# A nanobody against an SSI family serine proteinase inhibitor

The starting design was a nanobody of 125 residues, set against the strands and adjoining loops of an SSI family serine proteinase inhibitor from Planosporangium.

Target sequence: MTAPSAATLSAARTTLLLTAARGEDGDRVDRTAVLTCAPAGGTHPAASQACGELSSVAGEVAALSEGSGSCILMYDPVTVTLRGWWQGEEKYFRATYSNSCVLHRQTHAVFDF

Starting nanobody: QVQLVESGGGSVQAGGSLRLSCAASGYTLSDKFMGWFRQAPGKEREGVAALYDLFSFTYYADSVKGRFTVSLDNAKNTVYLQMNSLKPEDTALYYCAAAARVLIRPGEPEDYDYWGQGTQVTVSA

Folding the sequences together gives this model.
């Protein structure tokens, strides 16, 4: 198994590091994924879906439409980040969601790793 | 063949500083997850810090946050761990490690593929 090449992780395209951490602080990162788009790839298990969702909002996670369904009101926070490049433009996103259900409703496949 | 070689360990009094180095050959560190780990006698190996330089990502264990800094010198393909305000409980064998292609938990040794042989840090009271 070889490491992704520089061409695979090129900053001139879409290349992102996604992280998830338990809690509000973002310090306890326990999951990461690399996401590339056009073409979709990296280590993200649903790369094509995540790329499509991000493409609909030009890489602005905060602009994603809230999904349907209800979530149990349980406070088990998760803090996520997205950083890197969207079509050559530097992007950064950080947010804390009250639980994983709310995270999924707000971000769909993007942080499903 | 991938090799990671740690250096810079030694003995220092509490409150002192050391800088550890991890030089890589056969492997470019800037576009991969890299981690620093340590193991004290009779204890499990634990994650200390991690870096993914391409994305400017860093991670630190709670016990070292604010005292240790991880960085990369791209020209030398070498990662550093600057350790300030050292305490006796920082005494351990320190390892660097690199990961290639899996979803990664930055502080979890099982997620790293390549390992150095370690460099000893001893902090006296």
């Amino acid at each position: 198994m070889t490491a992704p090449s520089a061409a695979t992780l090129s900053a001139a395209r879409t290349t992102l590091l996604l992280t998830a951490a338990r809690g509000e602080d973002g310090d306890r990162v326990d999951r990461t994924a690399v996401l590339t788009c056009a073409p979709a790839g990296g280590t993200h298990p649903a790369a094509s879906q995540a790329c499509g969702e991000l493409s609909s909002v030009a890489g602005e996670v905060a602009a994603l439409s809230e999904g349907s369904g209800s979530c149990i009101l349980m406070y088990d926070p998760v803090t996520v980040t997205l950083r890197g490049w969207w079509q050559g433009e530097e992007k950064y996103f950080r947010a804390t969601y009250s639980n994983s259900c709310v995270l999924h409703r707000q971000t769909h496949a993007v942080f499903d790793f | 063949q991938v090799q990671l070689v740690e250096s810079g360990g030694g003995s220092v009094q509490a409150g002192g500083s050391l800088r550890l180095s991890c030089a890589a050959s056969g492997y470019t560190l800037s576009d991969k997850f890299m981690g620093w780990f340590r193991q004290a006698p009779g204890k499990e190996r634990e994650g200390v810090a991690a870096l993914y330089d391409l994305f400017s990502f860093t991670y630190y264990a709670d016990s070292v946050k604010g005292r240790f800094t991880v960085s990369l010198d791209n020209a030398k393909n070498t990662v550093y761990l600057q350790m300030n305000s050292l305490k006796p409980e920082d005494t351990a064998l320190y390892y660097c490690a690199a990961a290639a292609r899996v979803l990664i938990r930055p502080g979890e040794p099982e997620d790293y593929d390549y390992w150095g042989q370690g460099t000893q840090v001893t902090v006296s009271a």

Numbering runs sequentially along each chain, without antibody conventions. All structures and effects described here were predicted by computer, and none was measured.

In CDR2, Phe55 lay against target residues 15–17, Val34 and 83–85, flanked by Tyr52, Leu54, Ser56 and Phe57. CDR1 placed Phe33 on the target's Leu17 and Thr32. CDR3 ran along target residues 29–33, with the Ile104 backbone hydrogen-bonded to target Thr32, while framework Lys65 formed a salt bridge with target Asp27. Each mutant was built from and compared with the best design so far, called the reference.

## R105H

R105H sharply reduced predicted binding. In CDR3, Arg105 had rested against target Asp30; histidine kept that contact and added a hydrogen bond to the aspartate's backbone. Losing a positive charge near an acid may have mattered in this version of the loop, although no salt bridge had been modelled.

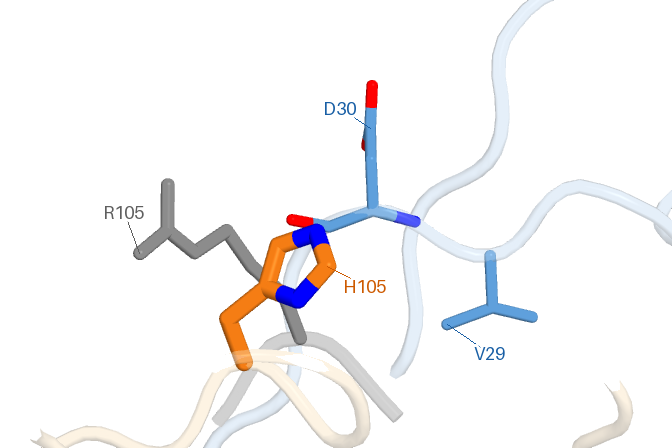
R105H beside target Val29 and Asp30, with the old side chain gray, the new one orange and target residues blue. These views use one predicted model apiece and draw its polar contacts as dashes; the text counts only contacts that most of the models share.

## A100R

With A100R, the modelled interface deteriorated. Neither alanine nor arginine at this CDR3 position touched the target consistently, so the contacts offered no explanation. The starting design remained the reference.

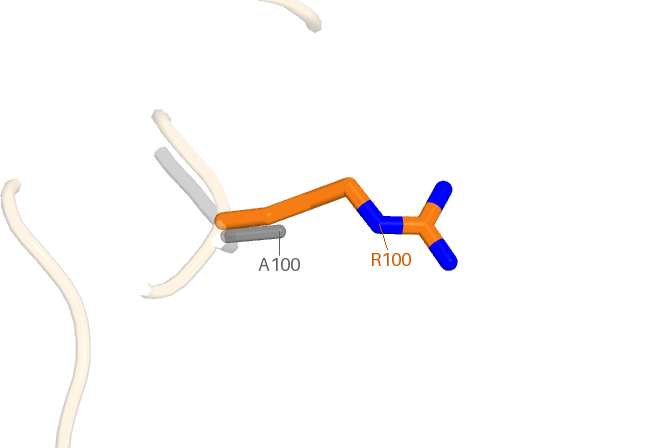
A100R, with no target residue near enough to be drawn.

## V102A+L103N+I104G

The V102A+L103N+I104G mutant was predicted to bind more tightly and became the reference. Val102 had only grazed target Thr43, whereas Ala102 met target Val34 and hydrogen-bonded through its backbone to target Thr32. Position 103 moved from the target's Ala33 to its Thr43. Gly104 kept both bonds that isoleucine had made to target Thr32, since these needed only the binder's main chain. Replacing three bulky hydrophobic residues may have let CDR3 settle closer, but no single mutation could be credited.

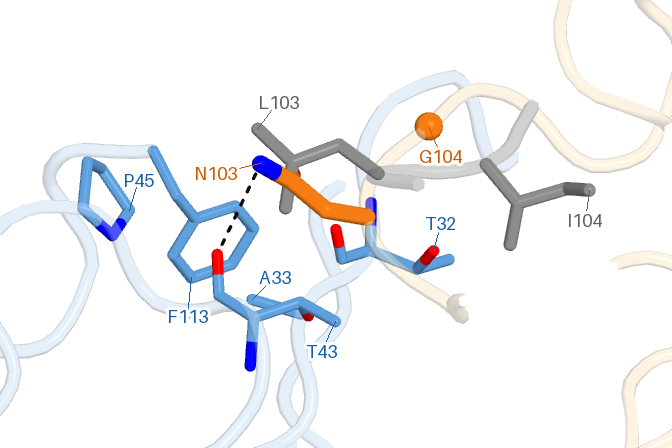
L103N and I104G among target Thr32, Ala33, Thr43, Pro45 and Phe113.

## M34T+A100R+R105H

Predicted binding was improved by M34T+A100R+R105H, and all three mutations were carried forward. Position 34 in CDR1 made no lasting contact before or after. Arg100 now hydrogen-bonded to target Thr32, and His105 lay on target Asp30 as arginine had. Elsewhere, Asn103 reached the target's Ala33 and Phe113 and Lys65 bonded to the backbone of target Asp27, while Ala102 left target Val34.

Two of these mutations had been unfavorable alone in the starting design. The remodelled CDR3, the accompanying M34T or their pairing may have changed their effect.

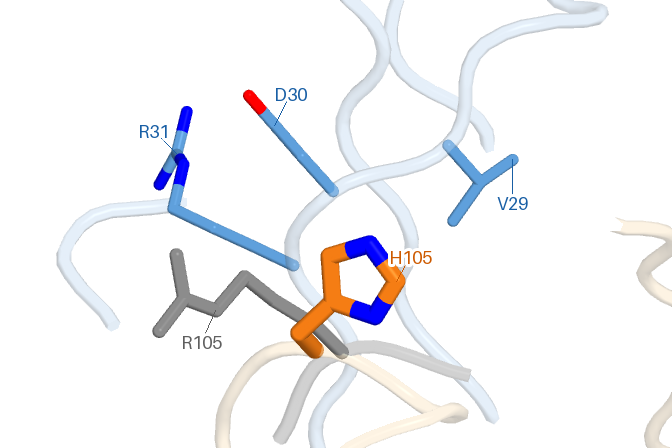
R105H beside target Val29, Asp30 and Arg31.

## F33I

F33I improved the modelled interface and gave a new reference. Phe33 had covered the target's Leu17 and Thr32, but the smaller isoleucine made no regular contact. Instead, Tyr52 reached target Leu17 and Arg101 reached target Val34, suggesting that removing the ring let neighbors fit better. The gain came even though Arg100 and Asn103 each lost a hydrogen bond, Asn103 left target Ala33, and Lys65 approached the like-charged target Arg28.

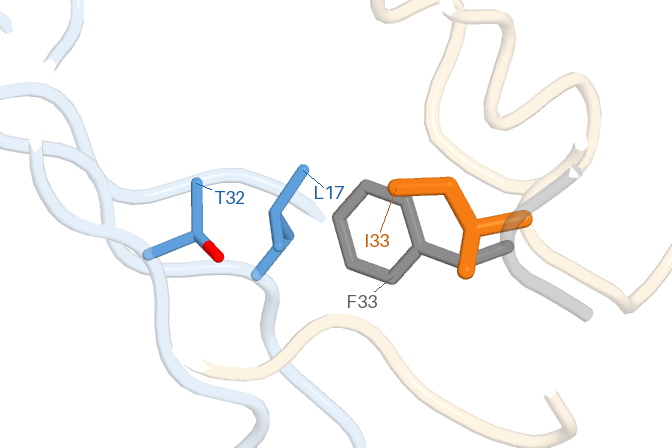
F33I near target Leu17 and Thr32.

## F57P+R101Y+H105K

The modelled interface deteriorated severely with F57P+R101Y+H105K, and the mutant could not be placed reliably. Phe57 had covered the target's Leu17, Thr19 and Val29, Arg101 its Val34, Gly42 and Thr43, and His105 its Asp30. Proline removes the aromatic surface and constrains the backbone, a plausible cost, though the three effects could not be separated.

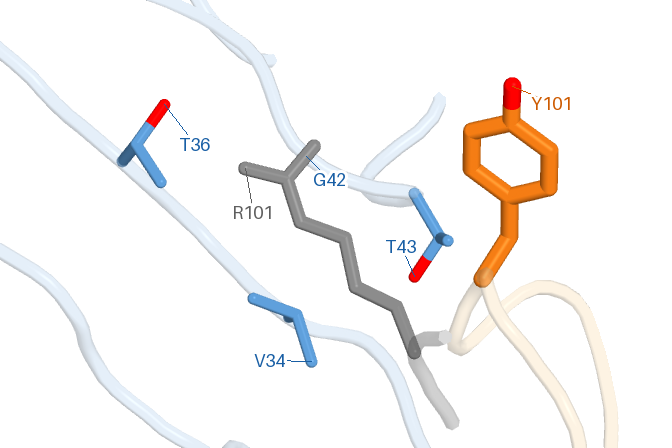
R101Y overlaid on the reference pose, with target Val34, Thr36, Gly42 and Thr43.

## A102G

A102G was predicted to diminish binding greatly. The Ala102 backbone had hydrogen-bonded to target Thr43; glycine lost this bond and merely brushed target Val34. Arg101 also slipped off that valine. A new His105 bond to the backbone of target Val29 and a restored salt bridge from Lys65 to target Asp27 did not compensate. The alanine methyl probably helped hold the loop in shape, since glycine permits many more conformations.

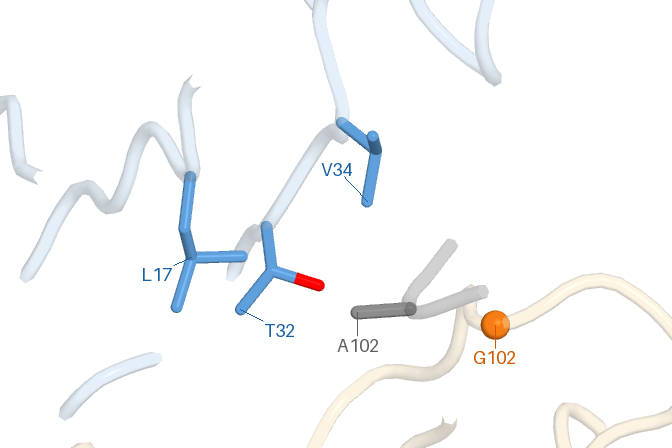
A102G with target Leu17, Thr32 and Val34.

## S56K+A102W+G104H

The S56K+A102W+G104H mutant was predicted to bind far more weakly. Lys56 preserved the backbone bond that serine had made to target Arg83. Trp102 kept the bond to target Thr43 and added packing on the target's Leu17 and Thr32. However, His104 lost the main-chain pairing with target Thr32, and Arg101 left target Val34. The added bulk may have displaced CDR3 despite creating new contacts.

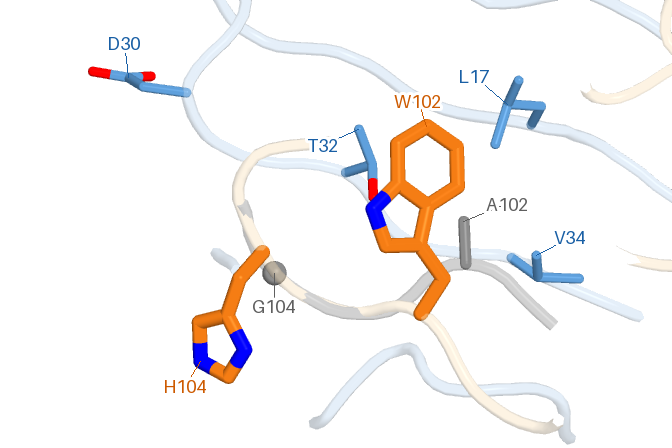
A102W and G104H with target Leu17, Asp30, Thr32 and Val34.

## Y52E+R101P+P106E

Predicted binding fell steeply with Y52E+R101P+P106E, leaving no dependable model of the complex. Tyr52 had lain on the target's Leu17 and Val34, and Pro106 on its Val29 and Thr32. Glutamates would suit these largely nonpolar contacts poorly, and proline could hardly match the reach of Arg101 across target Val34, Gly42 and Thr43.

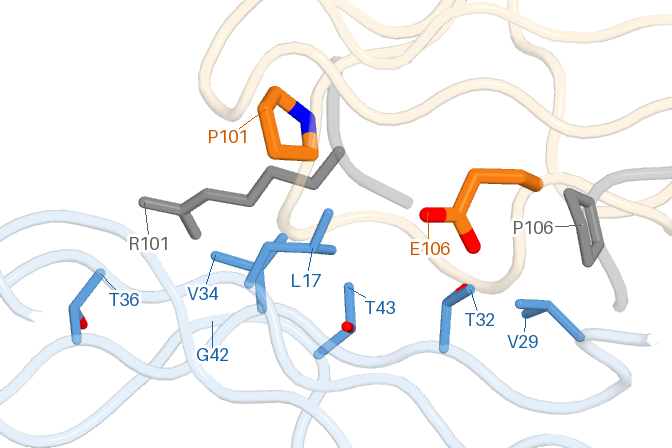
R101P and P106E overlaid on the reference pose, with target Leu17, Val29, Thr32, Val34, Gly42 and Thr43.

## G104S

G104S alone caused a large drop in predicted binding. Serine kept one hydrogen bond to target Thr32 but lost the backbone-to-backbone one. Ala102 gained a bond to that threonine, while Arg101 withdrew from the target's Val34 and Gly42. Isoleucine had supported both bonds in the original loop, so the apparent need for glycine probably belonged to the remodelled CDR3.

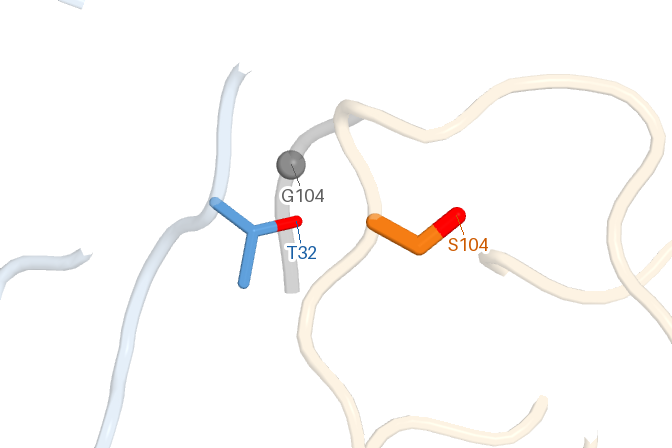
G104S beside target Thr32.

## F55Q+F57W+N103G

F55Q+F57W+N103G made the modelled interface much worse, and its binding geometry became uncertain. Phe55 had touched six target residues, 15–17 and 83–85, which polar glutamine would probably cover less well. Tryptophan also enlarged the ring facing target Leu17, Thr19 and Val29, and glycine removed the Asn103 side chain next to target Thr43. Any of these could have contributed.

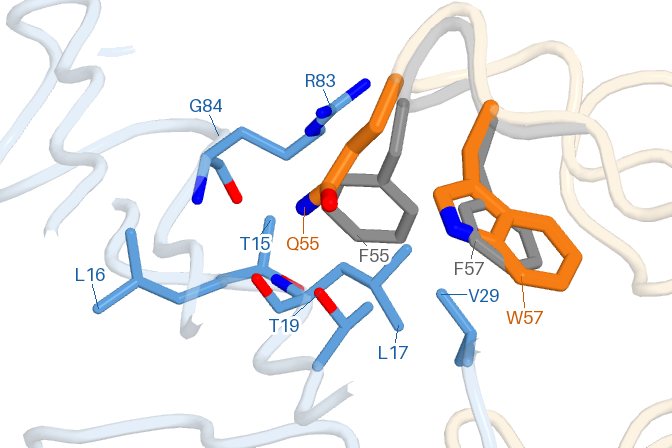
F55Q and F57W overlaid on the reference pose, with target Thr15, Leu16, Leu17, Thr19, Val29, Arg83 and Gly84.

## Y52S+R100S+H105T

For Y52S+R100S+H105T, predicted binding was greatly reduced and no convincing arrangement emerged. Arg100 had no persistent target contact to lose. Shortening Tyr52 and His105, however, would be expected to uncover the target's Leu17, Val34 and Asp30.

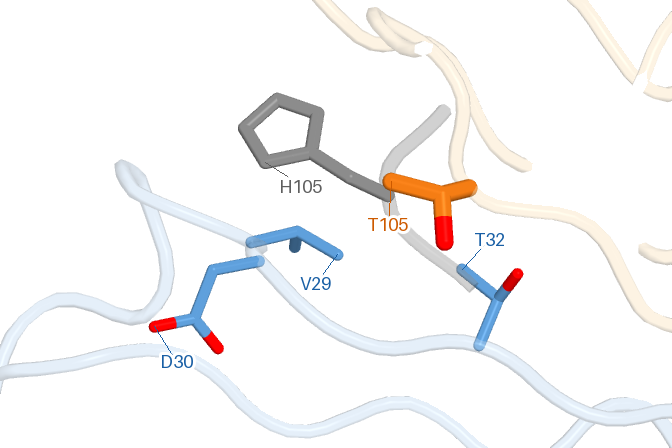
H105T overlaid on the reference pose, with target Val29, Asp30 and Thr32.

## R101Q+N103T+G104Y

Much weaker binding was predicted for R101Q+N103T+G104Y. Gln101 retained only target Thr43 from arginine's three partners. Thr103 paired with the backbone of target Thr32, and Tyr104 paired with the backbones of target Arg31 and Thr32 while touching target Phe113. Ala102 exchanged its bond to target Thr43 for contact with target Val34. The extra main-chain bonds apparently could not offset this rearrangement of the loop.

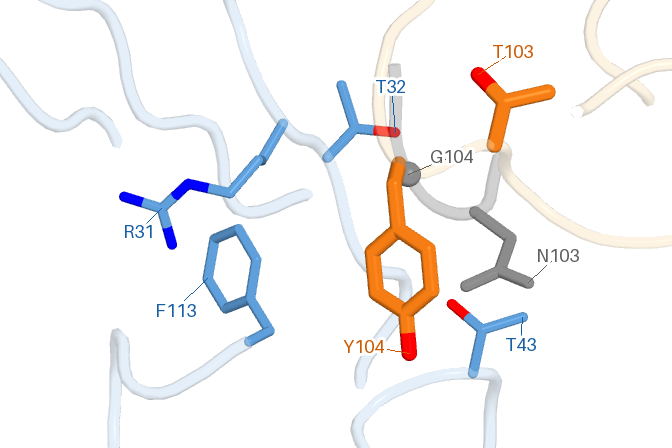
G104Y and N103T with target Arg31, Thr32, Thr43 and Phe113.

## S56G+N103G+H105V

S56G+N103G+H105V was predicted to diminish binding drastically, with the nanobody's position left unresolved. Ser56 and Asn103 had bonded through their backbones to target Arg83 and Thr32, respectively. Glycine can make such bonds, but may have loosened both loops. Valine, meanwhile, offered nothing polar to target Asp30.

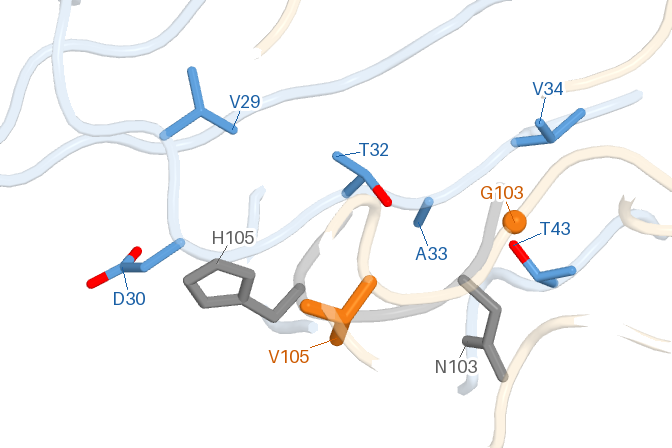
H105V and N103G overlaid on the reference pose, with target Val29, Asp30, Thr32, Ala33, Val34 and Thr43.

## H105R

Restoring the original residue with H105R strongly reduced predicted binding. Arginine lay against target Asp30 as histidine had. Lys65 traded its bond to the backbone of target Asp27 for a salt bridge, and Arg101 lost target Val34. Because the opposite mutation had been costly in the starting design, the preference at 105 appeared to depend on the surrounding residues more than on charge alone.

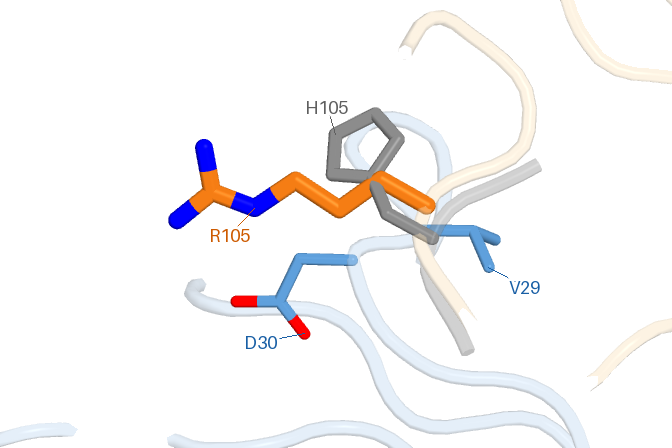
H105R beside target Val29 and Asp30.

## Y52N+L54F+A102I

With Y52N+L54F+A102I, the modelled interface deteriorated badly and no trustworthy placement was found. Asparagine removed the ring over target Leu17 and Val34, phenylalanine enlarged the residue against target Trp85, and isoleucine added branching where Ala102 had bonded to target Thr43. Lost packing and crowding were both plausible causes.

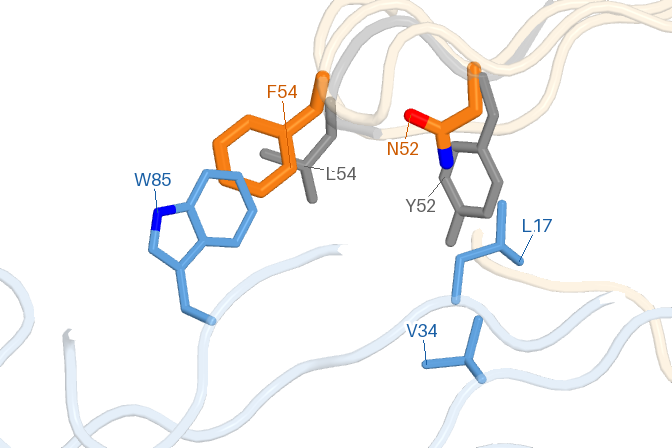
L54F and Y52N overlaid on the reference pose, with target Leu17, Val34 and Trp85.

## Y52Q+F55A+S56L

The Y52Q+F55A+S56L mutant was predicted to bind far more weakly and lacked a well-defined orientation. It removed two CDR2 rings that shared target Leu17, and replaced the serine whose backbone bonded to target Arg83. Losing so much aromatic surface was the likeliest, though unisolated, cause.

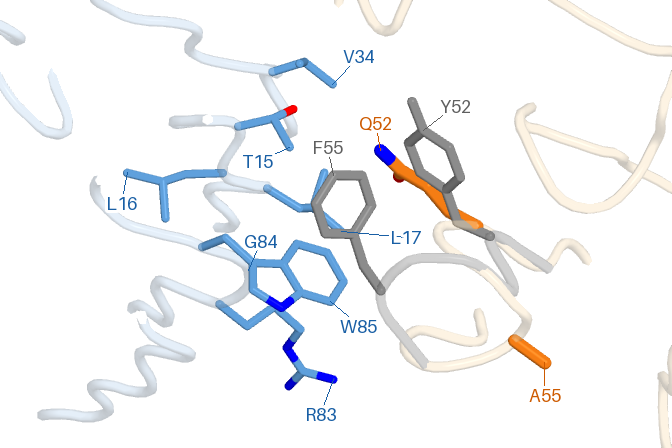
F55A and Y52Q overlaid on the reference pose, with target Thr15, Leu16, Leu17, Val34, Arg83, Gly84 and Trp85.

## The resulting design

The best design was the reference reached with F33I, carrying F33I+M34T+A100R+V102A+L103N+I104G+R105H. Its interface was modelled with confidence, and it was predicted to bind much more tightly than the starting nanobody.

Final sequence: QVQLVESGGGSVQAGGSLRLSCAASGYTLSDKITGWFRQAPGKEREGVAALYDLFSFTYYADSVKGRFTVSLDNAKNTVYLQMNSLKPEDTALYYCAAARRANGHPGEPEDYDYWGQGTQVTVSA

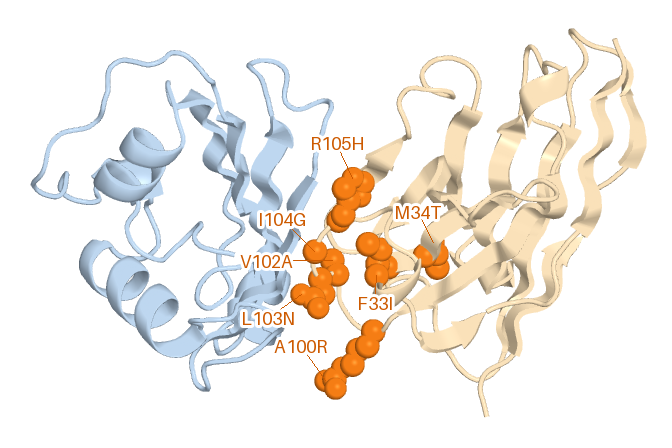
The whole final complex, with the target pale blue, the binder pale orange and side chains that differ from the start as orange spheres.

## What the target wants

The predictions favored an aromatic CDR2, with Tyr52, Phe55 and Phe57 surrounding target Leu17, Leu54 against target Trp85, and backbone bonds to target Arg83. Every mutant that replaced one of these rings fared much worse, though always with other mutations present. Nearby, isoleucine was preferred to phenylalanine at binder position 33.

In CDR3, they favored a compact Ala102–Asn103–Gly104 segment offering its backbone to the target's Thr32 and Thr43. Around it lay the long Arg101 side chain across target Val34, Gly42 and Thr43, His105 at target Asp30, and Pro106 on target Val29 and Thr32. Single mutations supported alanine over glycine at 102, glycine over serine at 104 and, in this setting, histidine over arginine at 105.

The changes to avoid, according to the predictions, were small or polar replacements for the CDR2 rings and added bulk or flexibility in the fitted CDR3. An extra hydrogen bond or salt bridge did not by itself signal tighter predicted binding.